# Substitutions in a minibinder against a DUF4911 domain-containing protein

The target was a DUF4911 domain-containing protein from Desulfobacterales.

Target sequence: MQSVLKEYMVDKTKIGFIRFIFEAYEGIAVVTTLEAGTGHIRLAMPPDRQEEVNMVTQALKKDFYFEPR

Starting binder sequence: MNALKKLSKEELLELAKKIIDEMGNISEDIKERYFLLVDDFVEKVKNGEIEVTAESIEAVANAHKEIVSMSMRVAFRAVIERLVEKAAAQ

Folding the sequences together gives this model.
């Protein structure tokens, strides 16, 4: 089963926080920093974990800049 | 078996402090809010009031909603998941 890749633009000061969350959530998504200076990141997730990842990203979006690219 | 029941509350709170410190780039005030959530959650687990579930984690966060943002709710679950992992490894 291939991973699903989704890209986001986020508050660059929050990249470490975002990584902490996904690592603790059983690694449901692997965070890659594509460009730290602009807050460009990628999440790689199993297809069957997309809903859970979406719930997390929607919650983060309520508190700081976190938008799909 | 709930791994949190293997350790004393004092031991769990010491692990929680280390986990919260690992978040990085957050103020001491915010760290204290996370610690209050964990303290409350662990106390309730240890006294048998709740079990470790997604629902009970959310319920404790809701009880403190005046000091907890949406991102903090997500991070609080992350802290509890990491705490369970570390307690199980003891």
């Amino acid at each position: 089963m291939q991973s699903v890749l989704k890209e986001y633009m986020v508050d660059k000061t929050k990249i470490g926080f975002i990584r902490f969350i996904f690592e603790a959530y059983e690694g449901i998504a692997v965070v890659t920093t594509l460009e730290a200076g602009t807050g460009h990141i990628r999440l790689a997730m199993p297809p069957d974990r997309q809903e859970e990842v979406n719930m997390v990203t929607q919650a983060l979006k309520k508190d700081f800049y976190f938008e799909p690219r | 078996m709930n791994a949190l029941k293997k350790l004393s509350k004092e031991e769990l709170l010491e692990l929680a402090k280390k986990i919260i410190d690992e978040m990085g780039n957050i103020s001491e005030d915010i760290k204290e809010r996370y610690f209050l959530l964990v303290d409350d959650f662990v106390e309730k687990v240890k006294n048998g009031e709740i079990e470790v579930t997604a629902e009970s984690i959310e319920a404790v966060a809701n009880a403190h909603k005046e000091i907890v943002s949406m991102s903090m709710r997500v991070a609080f679950r992350a802290v509890i998941e990491r705490l369970v992992e570390k307690a199980a490894a003891q």

All structures and changes in binding were predicted computationally, and none was confirmed by measurement.

## Round 1: Y34W/A75Y/R77V

Y34W/A75Y/R77V was predicted to bind far more loosely than the starting design, which remained the running best. Originally, binder Y34 grazed target F17, binder A75 rested against target F17 and I21, and binder R77 lay on target Y25 while forming a salt bridge with target E52. The variant could not be placed reliably. Tyrosine may have crowded the space that alanine had occupied, but no single substitution could be blamed.

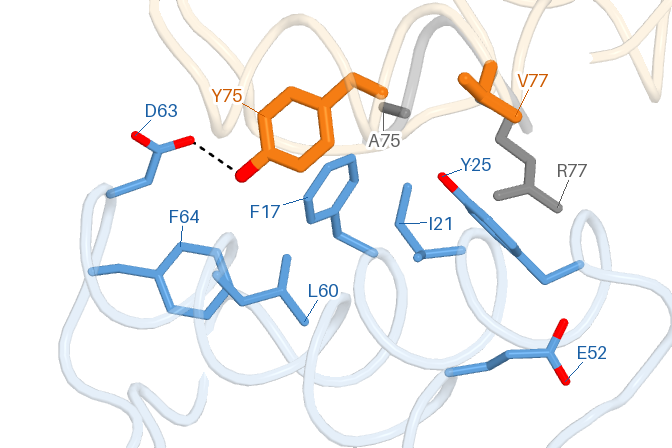
A75Y and R77V near target F17, I21, Y25 and E52, with old side chains in gray, new ones in orange and target residues in blue. In every panel, a dashed line is a polar contact in that particular model; the discussion ignores those that don't recur across predictions.

## Round 2: A78G

A78G brought a predicted loss in affinity and was dropped. The alanine methyl group had contacted target F20 and Y25, and the glycine variant gave no trustworthy complex. Glycine removes that methyl and makes helices more flexible, either of which could account for the loss.

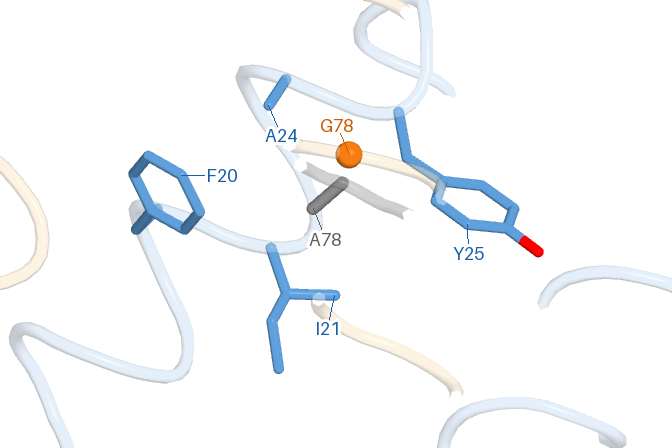
A78G beside target F20, I21, A24 and Y25.

## Round 3: V74I

V74I was computed to be a worse binder and was set aside. From helix 4, binder V74 had nestled against target I21, Y25 and V56, with a backbone hydrogen bond to that tyrosine. The variant's binding mode was uncertain, but isoleucine's extra carbon may have exceeded the room available.

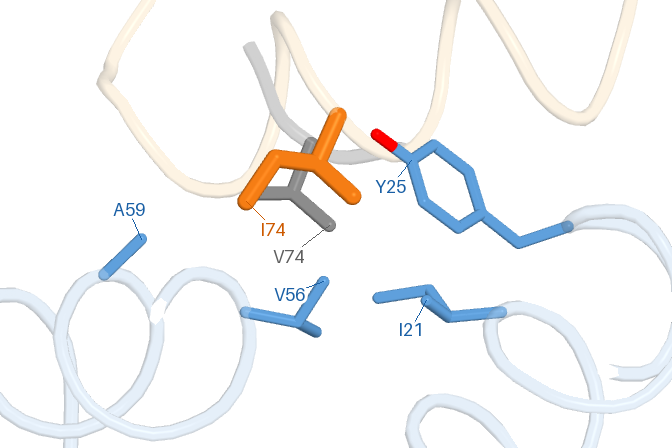
V74I among target I21, Y25, V56 and A59.

## Round 4: E85R

E85R was predicted to bind more tightly and became the running best. The glutamate in helix 4 had made no lasting target contact, whereas arginine lightly touched target E23 and A24. Nearby, binder R82 gained a salt bridge to target E23, along with packing against target F20 and a hydrogen bond to its backbone. Binder V74 lost its packing with target I21 and Y25, as did binder A78 with target Y25. Reversing the charge plausibly suited the acidic surface around target E23.

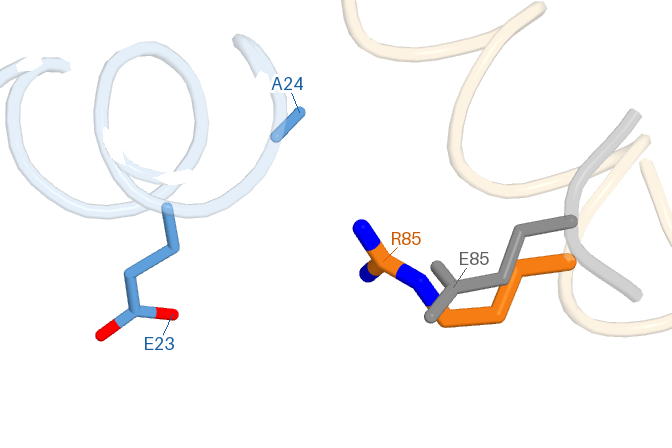
E85R next to target E23 and A24.

## Round 5: M23W/N25Q/R82Y

M23W/N25Q/R82Y produced a large computed loss in affinity and was discarded. Binder M23 in helix 1 had leaned on target F20, binder loop residue N25 had hydrogen-bonded to the backbone of target T13, and binder R82 had engaged target F20 and E23. No dependable arrangement emerged for the variant. Tyrosine could not have kept the salt bridge, although the other two enlarged side chains may have mattered as much.

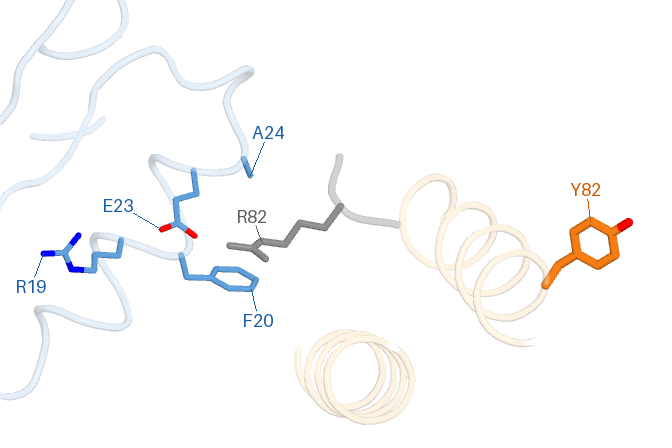
R82Y near target F20 and E23, with the variant superimposed on the earlier design's pose.

## Round 6: M70L/V79A/R82L

M70L/V79A/R82L was modelled as a much worse binder and was not kept. Along helix 4, binder M70 had contacted target A59 and K62, while binder V79 and R82 both met target F20. The new contacts could not be established. Less cover for target F20 and the missing charge opposite target E23 were possible causes, inseparable here from the leucine at binder position 70.

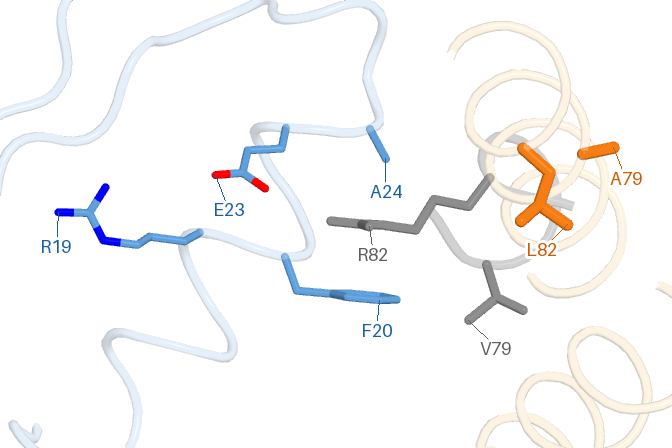
R82L and V79A near target F20 and E23, overlaid on the earlier design's pose.

## Round 7: R77E

R77E was expected to bind far more loosely than the running best, which stood. Arginine had packed against target Y25 and paired with target E52, and the glutamate variant found no convincing position on the target. Repulsion from target E52 was a likely explanation.

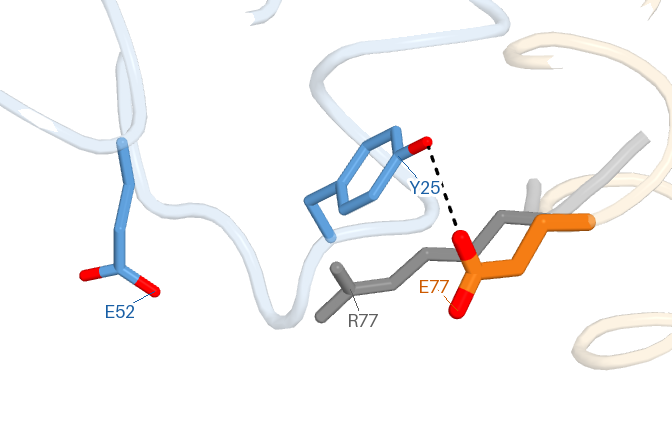
R77E with target Y25 and E52.

## Round 8: M70A

M70A gave a predicted gain in affinity and was carried forward alongside E85R. Alanine met target A59 and K62 just as methionine had, so the contacts did not explain the gain. A small, helix-favoring residue may have served this early part of helix 4 without the cost of immobilizing a long side chain.

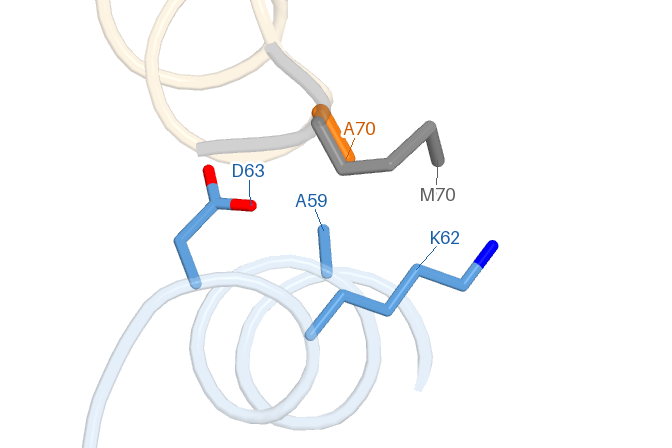
M70A opposite target A59, K62 and D63.

## Round 9: A70L

A70L was predicted to be a far worse binder, so alanine stayed. Leucine still reached target A59 and K62, but neighboring binder S71 lost its contact with target F17. The branched side chain may have altered how this end of the helix was seated.

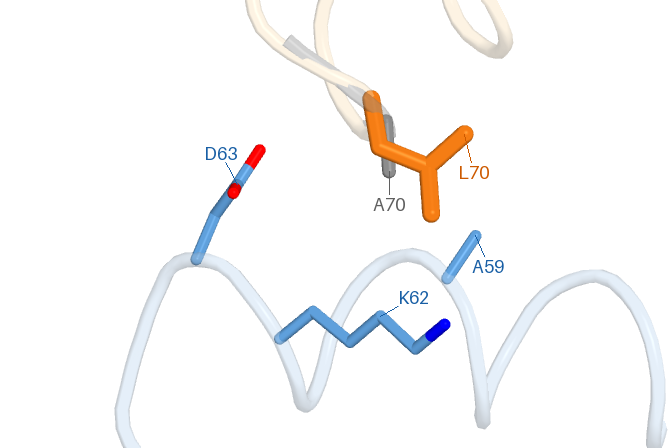
A70L beside target A59, K62 and D63.

## Round 10: A70R

A70R was computed to bind much more loosely and was rejected. Arginine preserved the packing with target A59 and K62 and added a backbone hydrogen bond to target D63, so the contacts offered no explanation. Repulsion from target K62 was possible, but size was the simpler inference, since methionine, leucine and arginine all ranked below alanine.

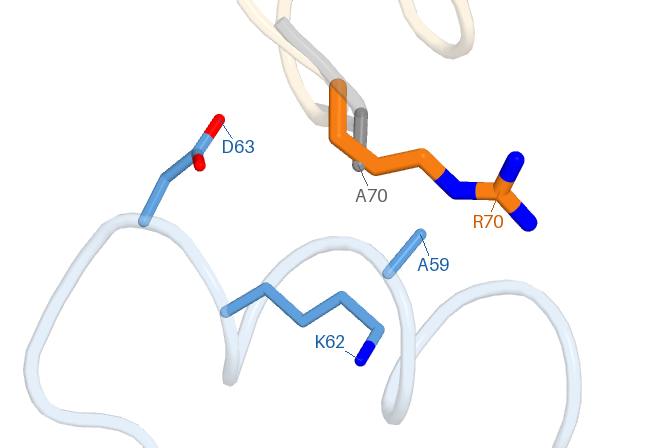
A70R near target A59, K62 and D63.

## Round 11: I19L

I19L caused a large predicted loss in affinity and was dropped. Isoleucine in helix 1 had packed against target F20, which leucine only brushed. Binder E22 gained contact with that ring, binder R82 met target A24, and binder R85 hydrogen-bonded to the same alanine's backbone, apparently without compensating. Because the two residues are isomers, the result pointed to side-chain shape.

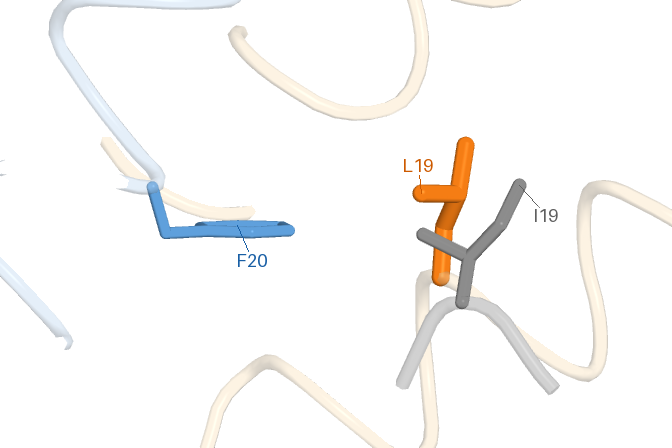
I19L alongside target F20.

## Round 12: E81G

E81G was modelled as a far worse binder, leaving the running best unchanged. Glutamate had only skimmed target A24, Y25 and E26, and glycine held no persistent contact. Such faint contacts hardly explained so large an effect, and glycine may instead have destabilized helix 4.

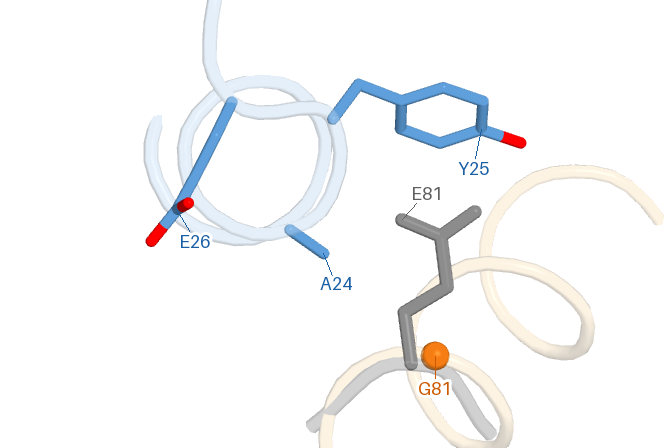
E81G near target A24, Y25 and E26.

## Round 13: A75G

A75G was predicted to bind more tightly and joined M70A and E85R in the running best. Alanine had pressed against target F17 and I21, whereas glycine scarcely reached them, and binder M23 gained packing with target F17. Removing the methyl may have let the surrounding side chains settle together. A cramped site would also be consistent with the fate of the variant containing A75Y.

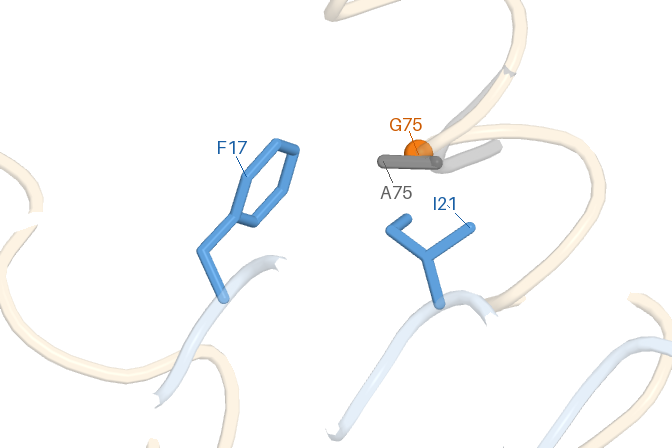
A75G facing target F17 and I21.

## Round 14: A78L

A78L led to a large computed loss in affinity and was discarded. Binder A78 had by then sat against target F20, I21 and Y25, and no reliable complex was obtained with leucine. Since glycine had also ranked lower, this site appeared to reward a methyl group while leaving little room for more.

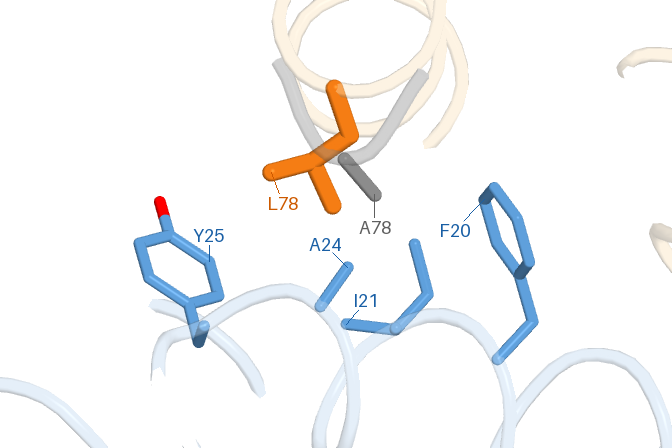
A78L among target F20, I21, A24 and Y25.

## Round 15: Y34F

Y34F was expected to be a worse binder and was not retained. In helix 2, phenylalanine packed against target F17, which tyrosine had merely grazed, and binder V74 gained contact with target A59. These additions left the decline unexplained, though the hydroxyl may have had a role within the binder or toward solvent.

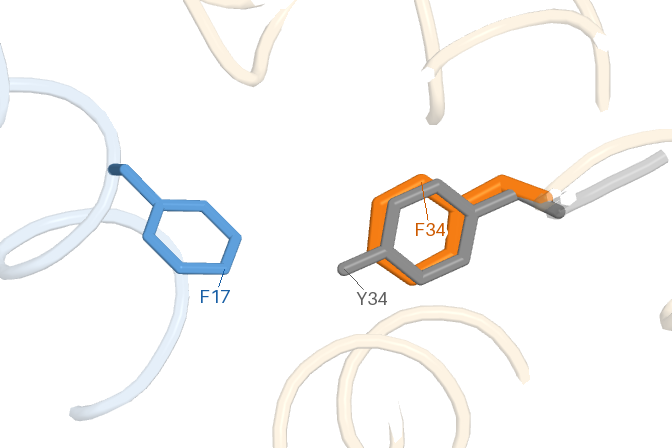
Y34F next to target F17.

## Round 16: R77H/E81L/R82K

R77H/E81L/R82K was computed to bind more tightly, and all three substitutions entered the running best. Binder H77 gave up arginine's salt bridge to target E52 but kept the packing with target Y25 and added a hydrogen bond to it. Binder L81 lay against target A24 and Y25, where glutamate had only brushed the alanine. Binder R82 had at this stage contacted just target F20, while lysine also met target A24 and formed a salt bridge with target E23.

In exchange, target Y25 lost its hydrogen bond to the backbone of binder V74 and its packing with binder A78. Better nonpolar cover of target A24 and Y25 may have helped, but the individual contributions were not isolated.

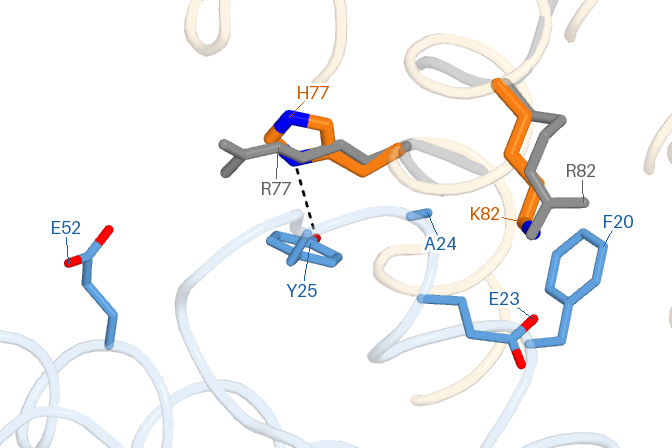
R82K and R77H with target F20, E23, A24, Y25 and E52.

## Round 17: E22F

E22F brought a large predicted loss in affinity and was set aside. Binder E22 in helix 1 had rested on target F20, and the variant's placement was unresolved. Although aromatic rings can pair favorably, a rigid phenylalanine may have crowded the binder residues already gathered around that ring.

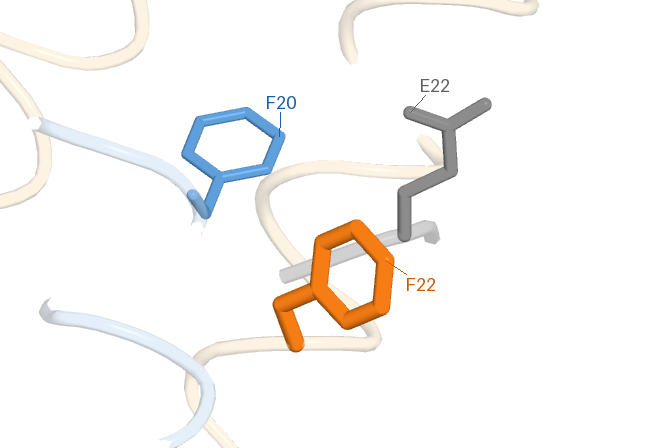
E22F beside target F20, superimposed on the earlier design's pose.

## Round 18: S71T

S71T was predicted to be a much worse binder, and serine was kept. In helix 4, binder S71 had fitted against target L60 and D63, making both backbone and side-chain hydrogen bonds with the aspartate. Threonine yielded no credible binding mode. It retains a hydroxyl, so its added methyl probably disturbed the close fit or the hydrogen-bond geometry.

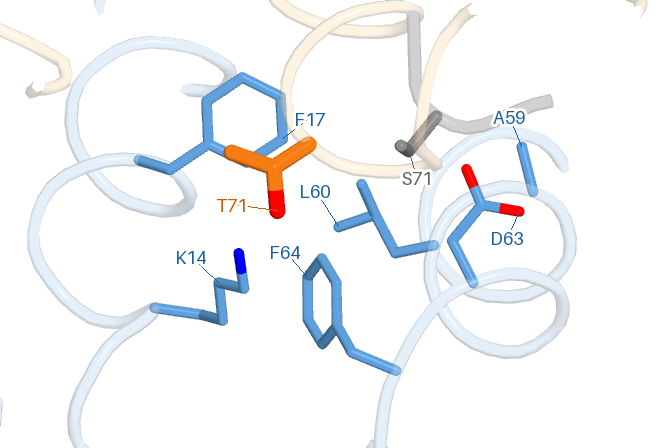
S71T near target F17, L60 and D63, overlaid on the earlier design's pose.

## The design carrying M70A/A75G/R77H/E81L/R82K/E85R

The overall best design came from round 16 and was predicted to bind far better than the start, with a confidently modelled interface.

Final binder sequence: MNALKKLSKEELLELAKKIIDEMGNISEDIKERYFLLVDDFVEKVKNGEIEVTAESIEAVANAHKEIVSASMRVGFHAVILKLVRKAAAQ

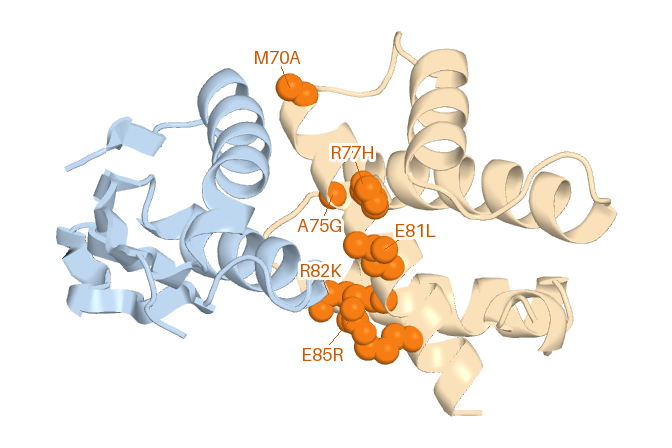
The whole final complex, with the target in pale blue, the binder in pale orange and side chains that differ from the start as orange spheres.

## What the predictions favored

The predictions favored a binder that laid helix 4 across the nonpolar patch of target F17, F20, I21, A24 and Y25. Small side chains suited this face: alanine at binder positions 70 and 78, glycine at 75, and valine over isoleucine at 74. Target F20 was surrounded by binder I19, E22, M23, A78, V79 and K82, with isoleucine strongly preferred to leucine at 19.

Polar contacts flanked this patch. On one side, binder S69 and S71 hydrogen-bonded to target D63, and binder N25 to the backbone of target T13. On the other, positively charged binder K82 and R85 paired with target E23 and E26, respectively, while binder H77 and L81 covered target Y25. Binder H77, L81 and K82 were supported only as a set.

The predictions argued against added bulk at binder positions 70, 71, 74 and 78, phenylalanine at 22 or 34, glycine at 78 or 81, and negative charge at 77 or 85.